The binder covers a surface of the replication control protein PrgN that has two parts: an extended N-terminal segment with exposed backbone, and a neighbouring helical face of aromatic, aliphatic and charged side chains.

Target sequence: MRIKNYVYSHAINAFIIGYLGMSVEVFCELYNFKQGTLSSWVTREREVADLPVSFLYALSLAAGEPMDQVYNRLCVYEEEYKNYRKLASKKKKKYLDTE

The binder is a nanobody, numbered sequentially along its chain and not by an antibody scheme.

Starting sequence: EVQLVESGGGVVQPGGSLRLSCAASGFTFRFYNMYWYRQAAGIERELIAAIDFRGNTEYVDSVKGRFTISRDNSENTMYLQMNSLRAEDTGLYYCARPFAIVGYTDDPDLIRSWGQGTLVTVSS

Predicted starting complex, target first:
């Protein structure tokens, strides 16, 4: 069994890499975003509610889903990460410390 | 009020079959990968089968070819068809829900929700 013990630290990475199965680099090339911009959103922990509408629309095109479904999925991922952070702080943080 | 409720366990002879079900509620089932774990007496829970949100499946070698994991997103239910059962398959079988932001994992610390388990006994 091929097991990947990886935790996505931001909803946009969970969506692009996890759900779409695509690298952020490829996504940015296809939909005309700068990688540095998305990297900044992840690093500064930009909330899903503050993401540009044009980015949500690009995710909608890439997923083949309506924008409201994209937003809902992103919100679930964001809440899941917050809940994971609470559990991890009580137990251990090894997954986040291993690049 | 997340609930995972396993059913379908029982006593069966070697070579027999059982079908387990996991009924899910209280979360958006289709967003999550789902797993079956089992626990034999005296050992830790082990991951035996996984199904992702797209329906792709993975198995540990000891059950590959004998067990089939499946899901029905319209019924919020996951299944495990177990064929050619052996004595070593005896144990408590758990439905497990990882965090939605986790890839495939064998680490039980990355499981957000567990069912109570359903007992499978394979005896001659």
């Amino acid at each position: 069994m091929r097991i990947k013990n990886y935790v996505y630290s931001h909803a946009i990475n969970a969506f692009i890499i996890g759900y779409l199965g695509m690298s952020v680099e490829v996504f940015c090339e296809l939909y005309n975003f700068k990688q540095g911009t998305l990297s900044s959103w992840v690093t500064r922990e930009r909330e899903v509610a503050d993401l540009p509408v044009s980015f949500l629309y690009a995710l909608s095109l890439a997923a083949g889903e309506p924008m409201d479904q994209v937003y809902n999925r992103l919100c679930v991922y964001e809440e899941e990460y917050k809940n994971y952070r609470k559990l991890a702080s009580k137990k251990k943080k090894k997954y986040l410390d291993t690049e | 009020e997340v609930q995972l409720v396993e059913s379908g366990g029982g006593v069966v002879q070697p070579g027999g079959s059982l079908r387990l079900s996991c009924a899910a509620s209280g979360f958006t089932f289709r967003f999550y990968n789902m797993y079956w774990y089992r626990q034999a007496a005296g050992i830790e829970r082990e991951l035996i089968a996984a199904i992702d949100f797209r329906g792709n499946t993975e198995y540990v070698d000891s059950v590959k070819g004998r067990f089939t994991i499946s899901r029905d997103n319209s019924e919020n239910t996951m299944y495990l068809q177990m064929n050619s059962l052996r004595a070593e398959d005896t144990g408590l079988y758990y439905c497990a829900r990882p965090f939605a932001i986790v890839g495939y994992t064998d680490d039980p610390d990355l499981i957000r929700s567990w069912g109570q388990g359903t007992l499978v006994t394979v005896s001659s």

At the start, the binder's CDR3 loop runs along target residues I3 to Y8 and reaches the helix carrying E80 and Y84. CDR1 meets target R73, V76 and E80, while CDR2 touches target M1 and Y19. Each step applies two mutations to the parent sequence, meaning the best design so far. All structures and effects are computed, and none comes from experiment.

## Step 1: positions 58 and 101

The predicted grip of the E58→D/I101→L variant on the target neither tightens nor loosens appreciably. In CDR2, the shorter acid still rests against target M1. In CDR3, leucine keeps most of isoleucine's packing but loses target Y84 and the backbone hydrogen bond to target Y8. New contact between binder L110 and target N5 may partly compensate. The parent sequence stays.

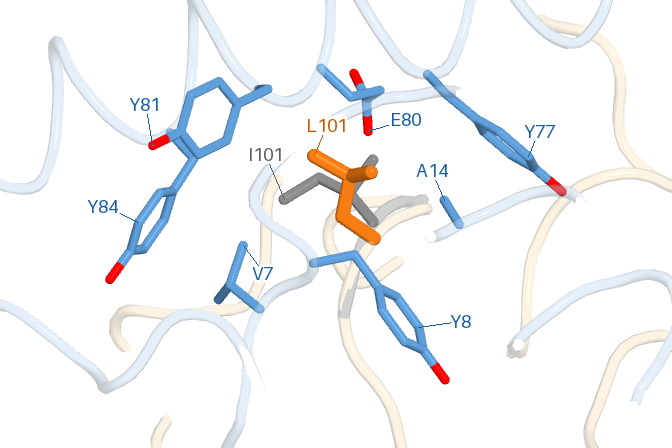
I101→L among target V7, Y8, Y77, Y81 and Y84, with the old side chain gray, the new one orange and target residues blue. In every panel, a dashed line is a polar contact in that particular model; the text goes by what most predictions agree on, which may be fewer bonds.

## Step 2: positions 59 and 105

According to the structural model, Y59→Q/T105→S leaves binding essentially unaffected. The CDR2 tyrosine only grazes target M1, so there is probably little to lose. In CDR3, serine retains threonine's hydroxyl and its hydrogen bond to target N5. Neither mutation is kept.

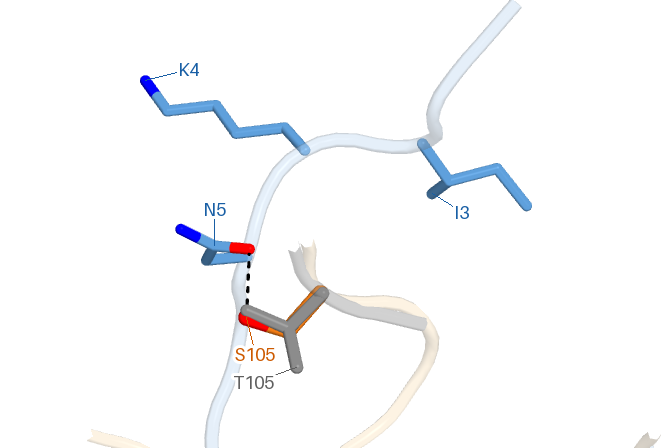
T105→S beside target I3, K4 and N5.

## Step 3: positions 54 and 103

Consider R54→F/G103→H, which is predicted to worsen binding. Phenylalanine in CDR2 lies against target Y19 but cannot donate arginine's hydrogen bond to that residue's backbone. Histidine in CDR3 adds contacts with target Y6 and Y8, yet neighbouring binder Y104 loses its backbone bond to target K4. The lost bonds may outweigh the gains, and the pair is dropped.

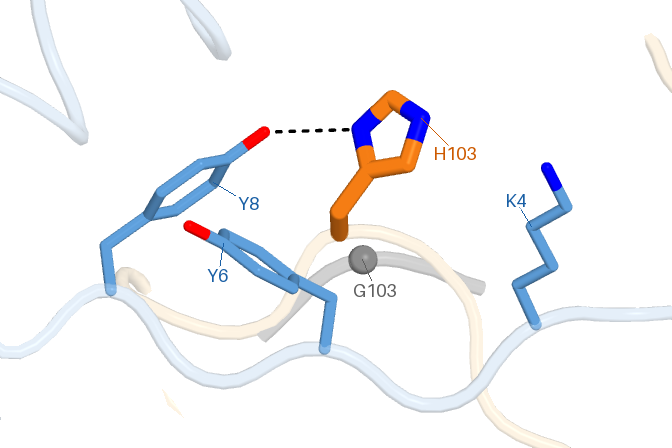
G103→H with target K4, Y6 and Y8.

## Step 4: positions 98 and 99

P98→R/F99→Y renders the binder less potent in the model. Locally, little changes: residue 98 still skims target E80, and the ring at 99 still meets target N83, Y84 and L87. Further along CDR3, however, D106 loses its hydrogen bonds to target N5. Removing a rigid proline could shift the loop, though the tyrosine may also contribute. The parent sequence stands.

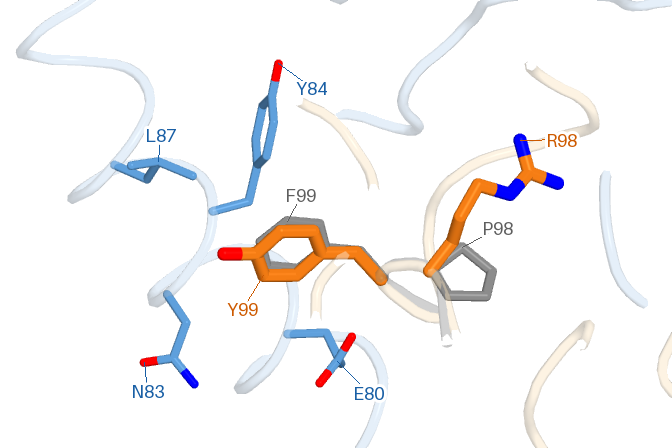
P98→R/F99→Y near target E80, N83, Y84 and L87.

## Step 5: positions 100 and 109

In the A100→F/D109→W variant, predicted recognition of the target is poorer than in the parent sequence, which is retained. The variant cannot be placed reliably, so its contacts are unknown. In the parent's CDR3, A100 fits against target Y77 and E80, and D109 forms a salt bridge with target K91. Crowding at the first site and lost charge at the second are plausible causes.

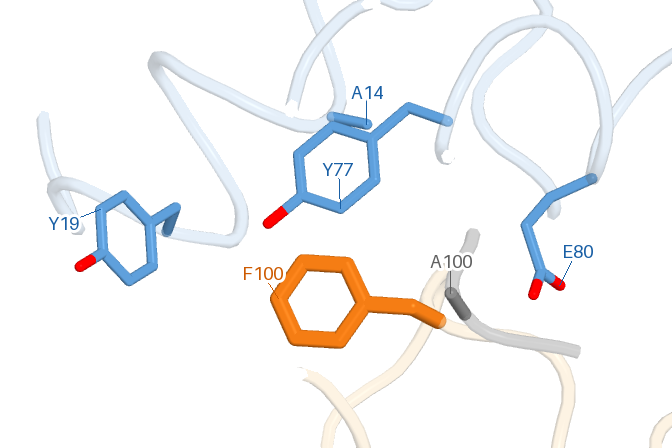
A100→F with target A14, Y19, Y77 and E80.

## Step 6: positions 104 and 105

Think of Y104→H/T105→V as roughly neutral for predicted binding. Histidine trades a backbone bond to target K4 for packing against target I3. Valine, lacking a hydroxyl, gives up the hydrogen bond to target N5. Binder V102 and L110 gain packing nearby, perhaps balancing these losses. The parent sequence is unchanged.

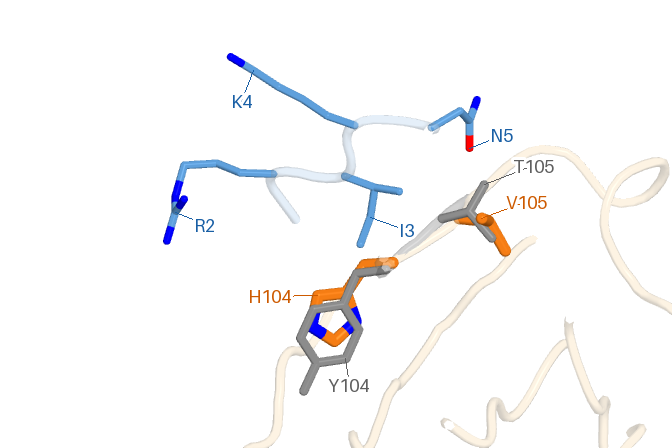
Y104→H/T105→V along target R2, I3, K4 and N5.

## Step 7: positions 103 and 109

The modelled grip of the G103→K/D109→N variant loosens. Neutral asparagine reduces the salt bridge with target K91 to a hydrogen bond. Lysine lies against target Y6 and Y8 but brings positive charge near target K4, whose backbone bond to binder Y104 disappears. Both mutations make CDR3 more positive near target lysines, a likely mismatch, and neither is kept.

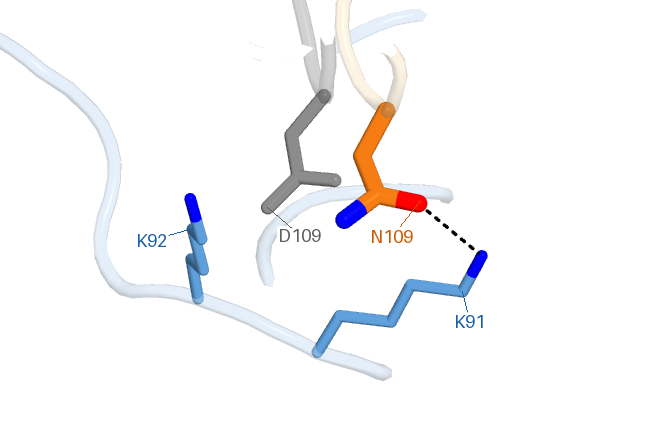
D109→N beside target K91 and K92.

## Step 8: positions 31 and 103

According to the structural model, F31→Y/G103→D increases binding. Tyrosine in CDR1 preserves the ring's packing against target R73 and V76. Aspartate keeps glycine's backbone bond to target Y6 and adds contact with target K4. An acid plausibly suits that lysine, and a hydroxyl may suit the polar surroundings of binder position 31, but their contributions cannot be separated. This variant becomes the parent sequence.

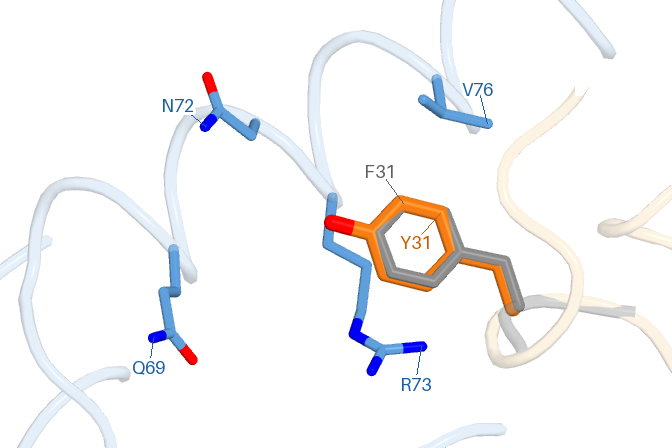
F31→Y with target Q69, N72, R73 and V76.

## Step 9: positions 99 and 110

Consider F99→I/L110→Y, which is expected to worsen binding greatly. No dependable bound arrangement emerges, so only the old contacts offer clues. Both CDR3 residues touch target Y84 in the parent, with F99 also reaching target L87 and L110 reaching target V7. Removing one ring and adding another may spoil this hydrophobic fit. The pair is discarded.

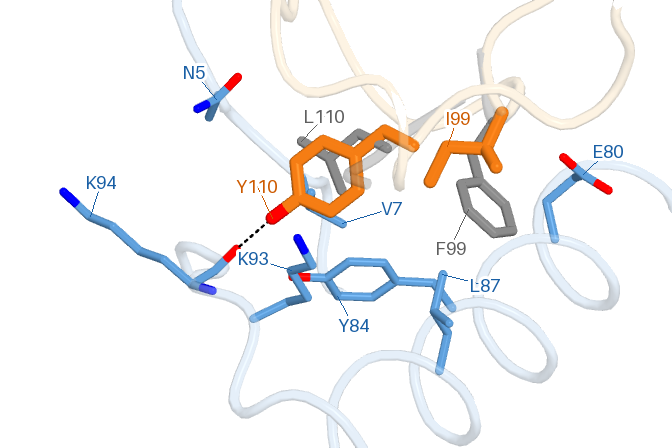
F99→I/L110→Y among target V7, E80, Y84 and L87.

## Step 10: positions 58 and 104

E58→D/Y104→L renders the binder more potent in the prediction. Aspartate stays against target M1 and gains a hydrogen bond to the backbone of target R2. Leucine preserves backbone pairing with target K4 and N5 while adding packing against target M1, R2 and I3. The aliphatic side chain seems to fit the N-terminus better than the ring, although either mutation could supply the gain. Both enter the parent sequence.

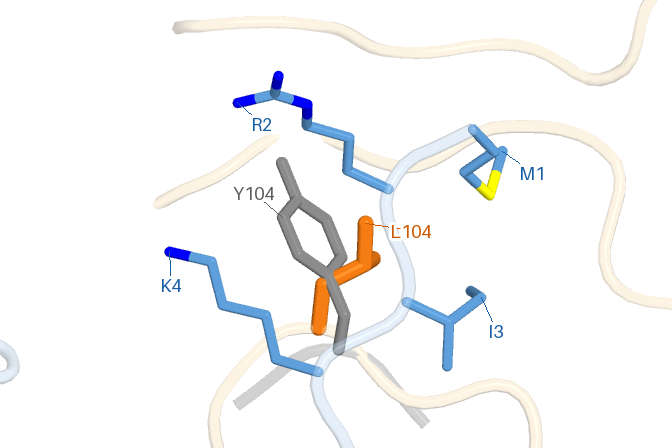
Y104→L beside target M1, R2, I3 and K4.

## Step 11: positions 32 and 102

In the Y32→F/V102→E variant, computed recognition is far poorer than in the parent sequence. Phenylalanine in CDR1 still touches target E80 but lacks the hydroxyl that bonds to it. In CDR3, glutamate replaces a lightly engaged valine and sits against hydrophobic target V7. Both mutations may leave a carboxylate short of polar partners, and neither is carried forward.

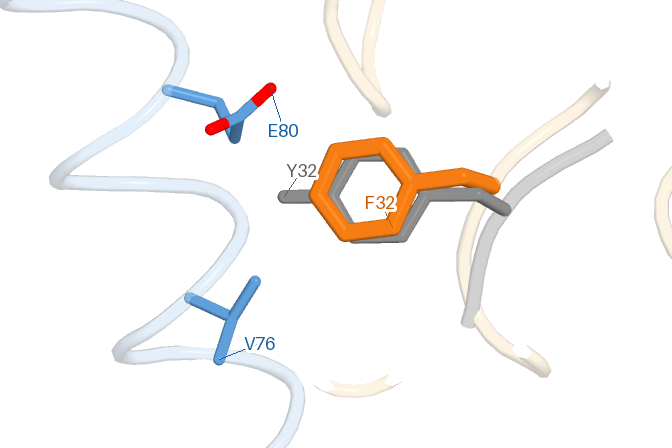
Y32→F with target V76 and E80.

## Step 12: positions 31 and 105

Think of Y31→F/T105→V as a downgrade to predicted binding. Each mutation removes a hydroxyl. Phenylalanine keeps the packing against target R73 and V76, so the contacts reveal no cost there. Valine touches target N5 without threonine's hydrogen bond, and binder D103 loses packing against target Y6. Which mutation matters more is unresolved, and the parent sequence stays.

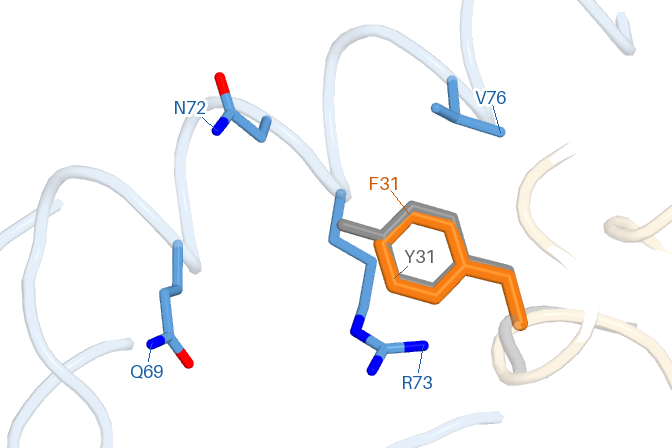
Y31→F near target Q69, N72, R73 and V76.

## Step 13: positions 58 and 110

The computed grip of the D58→Y/L110→I variant loosens. Tyrosine touches target M1 but loses the bond to the backbone of target R2. Whereas leucine reaches target V7, Y84 and Y95, isoleucine only brushes Y84, suggesting that branching matters as well as hydrophobicity. Binder D103 and L104 also lose contacts with target K4. Neither mutation is retained.

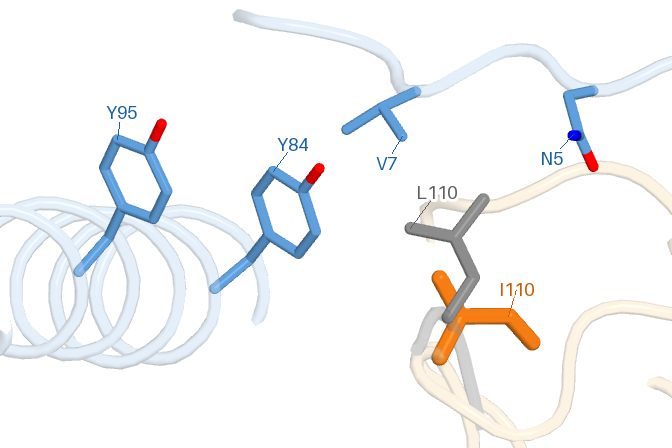
L110→I among target N5, V7, Y84 and Y95.

## Step 14: positions 103 and 105

According to the structural model, D103→Y/T105→P sharply decreases binding. Tyrosine keeps the backbone bond to target Y6 but loses aspartate's packing against target K4 and Y6. Proline forms no hydrogen bond to target N5. Between them, binder L104 loses its backbone bond to N5 and its packing against target M1 and R2. Proline's constrained backbone may distort this stretch. The parent sequence stands.

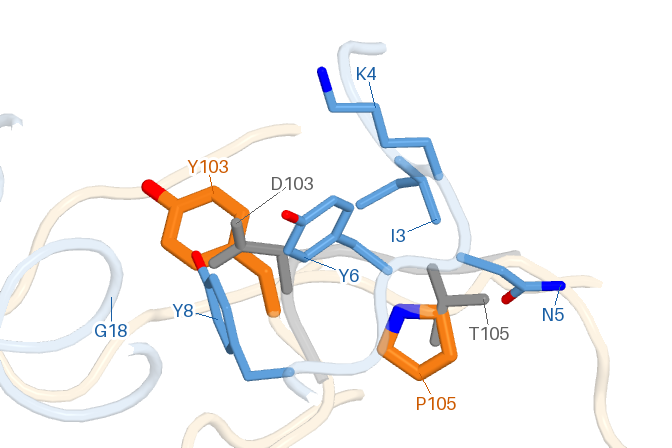
D103→Y/T105→P along target I3, K4, N5, Y6 and Y8.

## Step 15: positions 32 and 106

Consider Y32→E/D106→N, which greatly worsens modelled binding. Asparagine preserves contact with target I3 and N5. Glutamate, however, loses tyrosine's packing and hydrogen bond with target E80, and may repel that acid. Binder Y31 and F99 also lose contacts along the same helix. This points toward position 32 without proving it responsible, and both mutations are dropped.

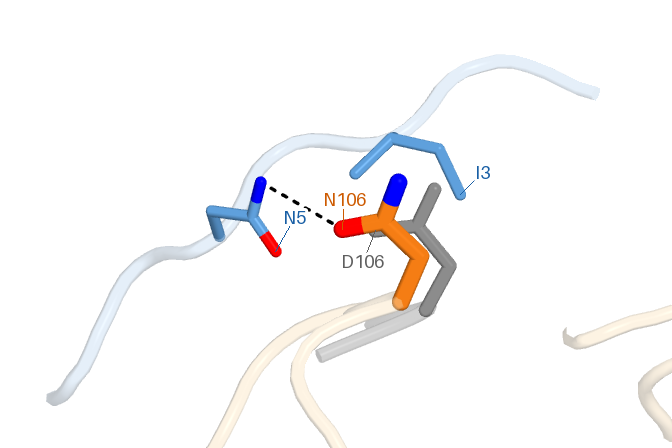
D106→N beside target I3 and N5.

## Step 16: positions 105 and 110

T105→P/L110→D is predicted to render the binder far less potent. Proline again forfeits the hydrogen bond to target N5. Aspartate bonds to target N5 and Y84 but gives up leucine's packing against target V7, Y84 and Y95. New hydrogen bonds may not repay the cost of placing a charge in a hydrophobic site. The parent sequence is unchanged.

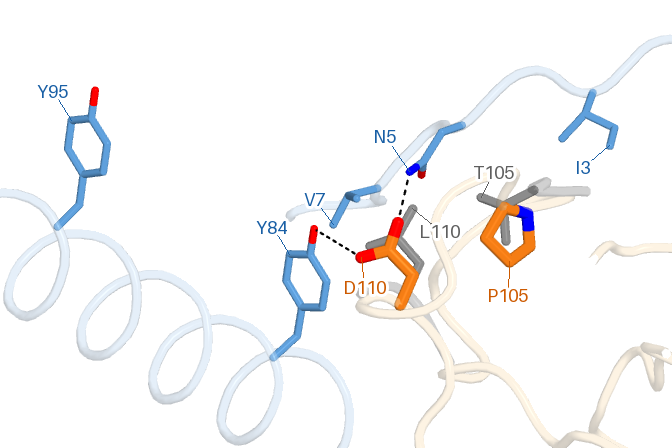
T105→P/L110→D with target N5, V7, Y84 and Y95.

## Step 17: positions 53 and 105

In the F53→Q/T105→V variant, predicted recognition improves over the parent sequence. Glutamine in CDR2 keeps contact with target Y19, adds packing against target Y77, and forms hydrogen bonds to target R73 and Y77 that phenylalanine cannot make. Valine touches target N5 but loses the hydrogen bond. Because T105→V also appears in neutral and unfavorable pairs, glutamine is the likelier source of the gain. Both join the parent sequence.

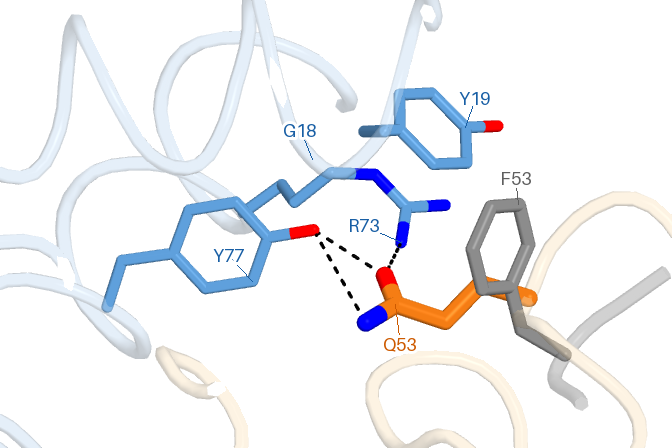
F53→Q among target G18, Y19, R73 and Y77.

## Step 18: positions 103 and 104

Think of D103→G/L104→H as a downgrade to expected binding. Glycine retains the backbone bond to target Y6 but loses aspartate's salt bridge with target K4 and hydrogen bond to target Y8. Histidine makes only glancing contact, giving up leucine's packing and backbone pairing. New salt bridges from binder D107 and D109 to target K93 apparently fail to compensate. Neither mutation is kept.

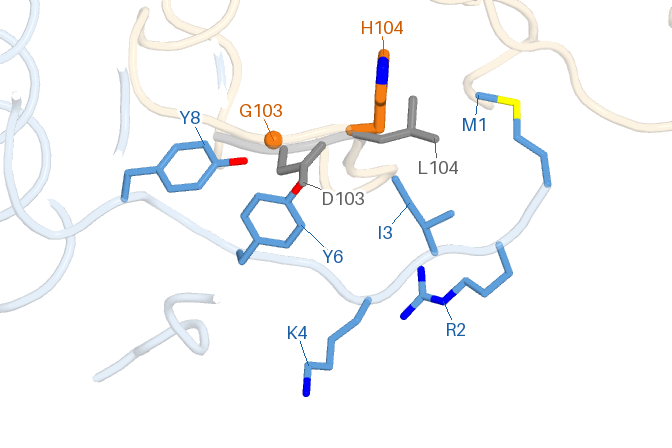
D103→G/L104→H beside target M1, R2, I3, K4, Y6 and Y8.

## The resulting design

The best design comes from step 17 and carries F31→Y/F53→Q/E58→D/G103→D/Y104→L/T105→V. Its predicted binding is far better than that of the starting sequence, and its interface is modelled with confidence.

Final sequence: EVQLVESGGGVVQPGGSLRLSCAASGFTFRYYNMYWYRQAAGIERELIAAIDQRGNTDYVDSVKGRFTISRDNSENTMYLQMNSLRAEDTGLYYCARPFAIVDLVDDPDLIRSWGQGTLVTVSS

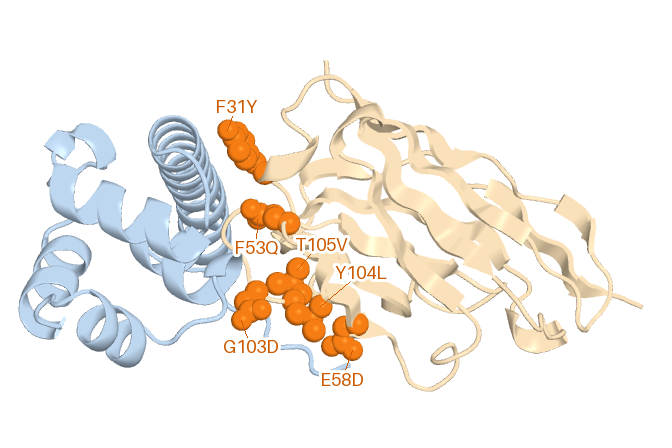
The final complex, with the target pale blue, the binder pale orange and side chains that differ from the start as orange spheres.

What does PrgN want from a binder? Because the mutations come in pairs, preferences at single positions remain inferences. Along the target's N-terminal segment, the predictions favor a CDR3 that pairs backbone to backbone through positions 101, 103 and 104. They favor aspartate at 103 facing target K4, and leucine at 104 against target M1 to I3, with a short acid at binder position 58 nearby. Binder position 105 can accommodate threonine, serine or valine.

On the helical face, the favored designs surround target E80 with the hydroxyl of binder Y32, a small A100 and a positive R112. Binder F99 and L110 provide hydrophobic packing around target Y84, and binder D109 pairs with target K91. Binder Y31 lays a ring against target R73 and V76, while binder Q53 and R54 offer hydrogen bonds to target R73, Y77 and the backbone of Y19.

The predictions disfavor variants that put proline at binder position 105, remove the tyrosine at 32, replace the leucine at 110 or take the acid from 109. They also argue against bulk at 100, an acid at 102, and large or positive side chains at 103.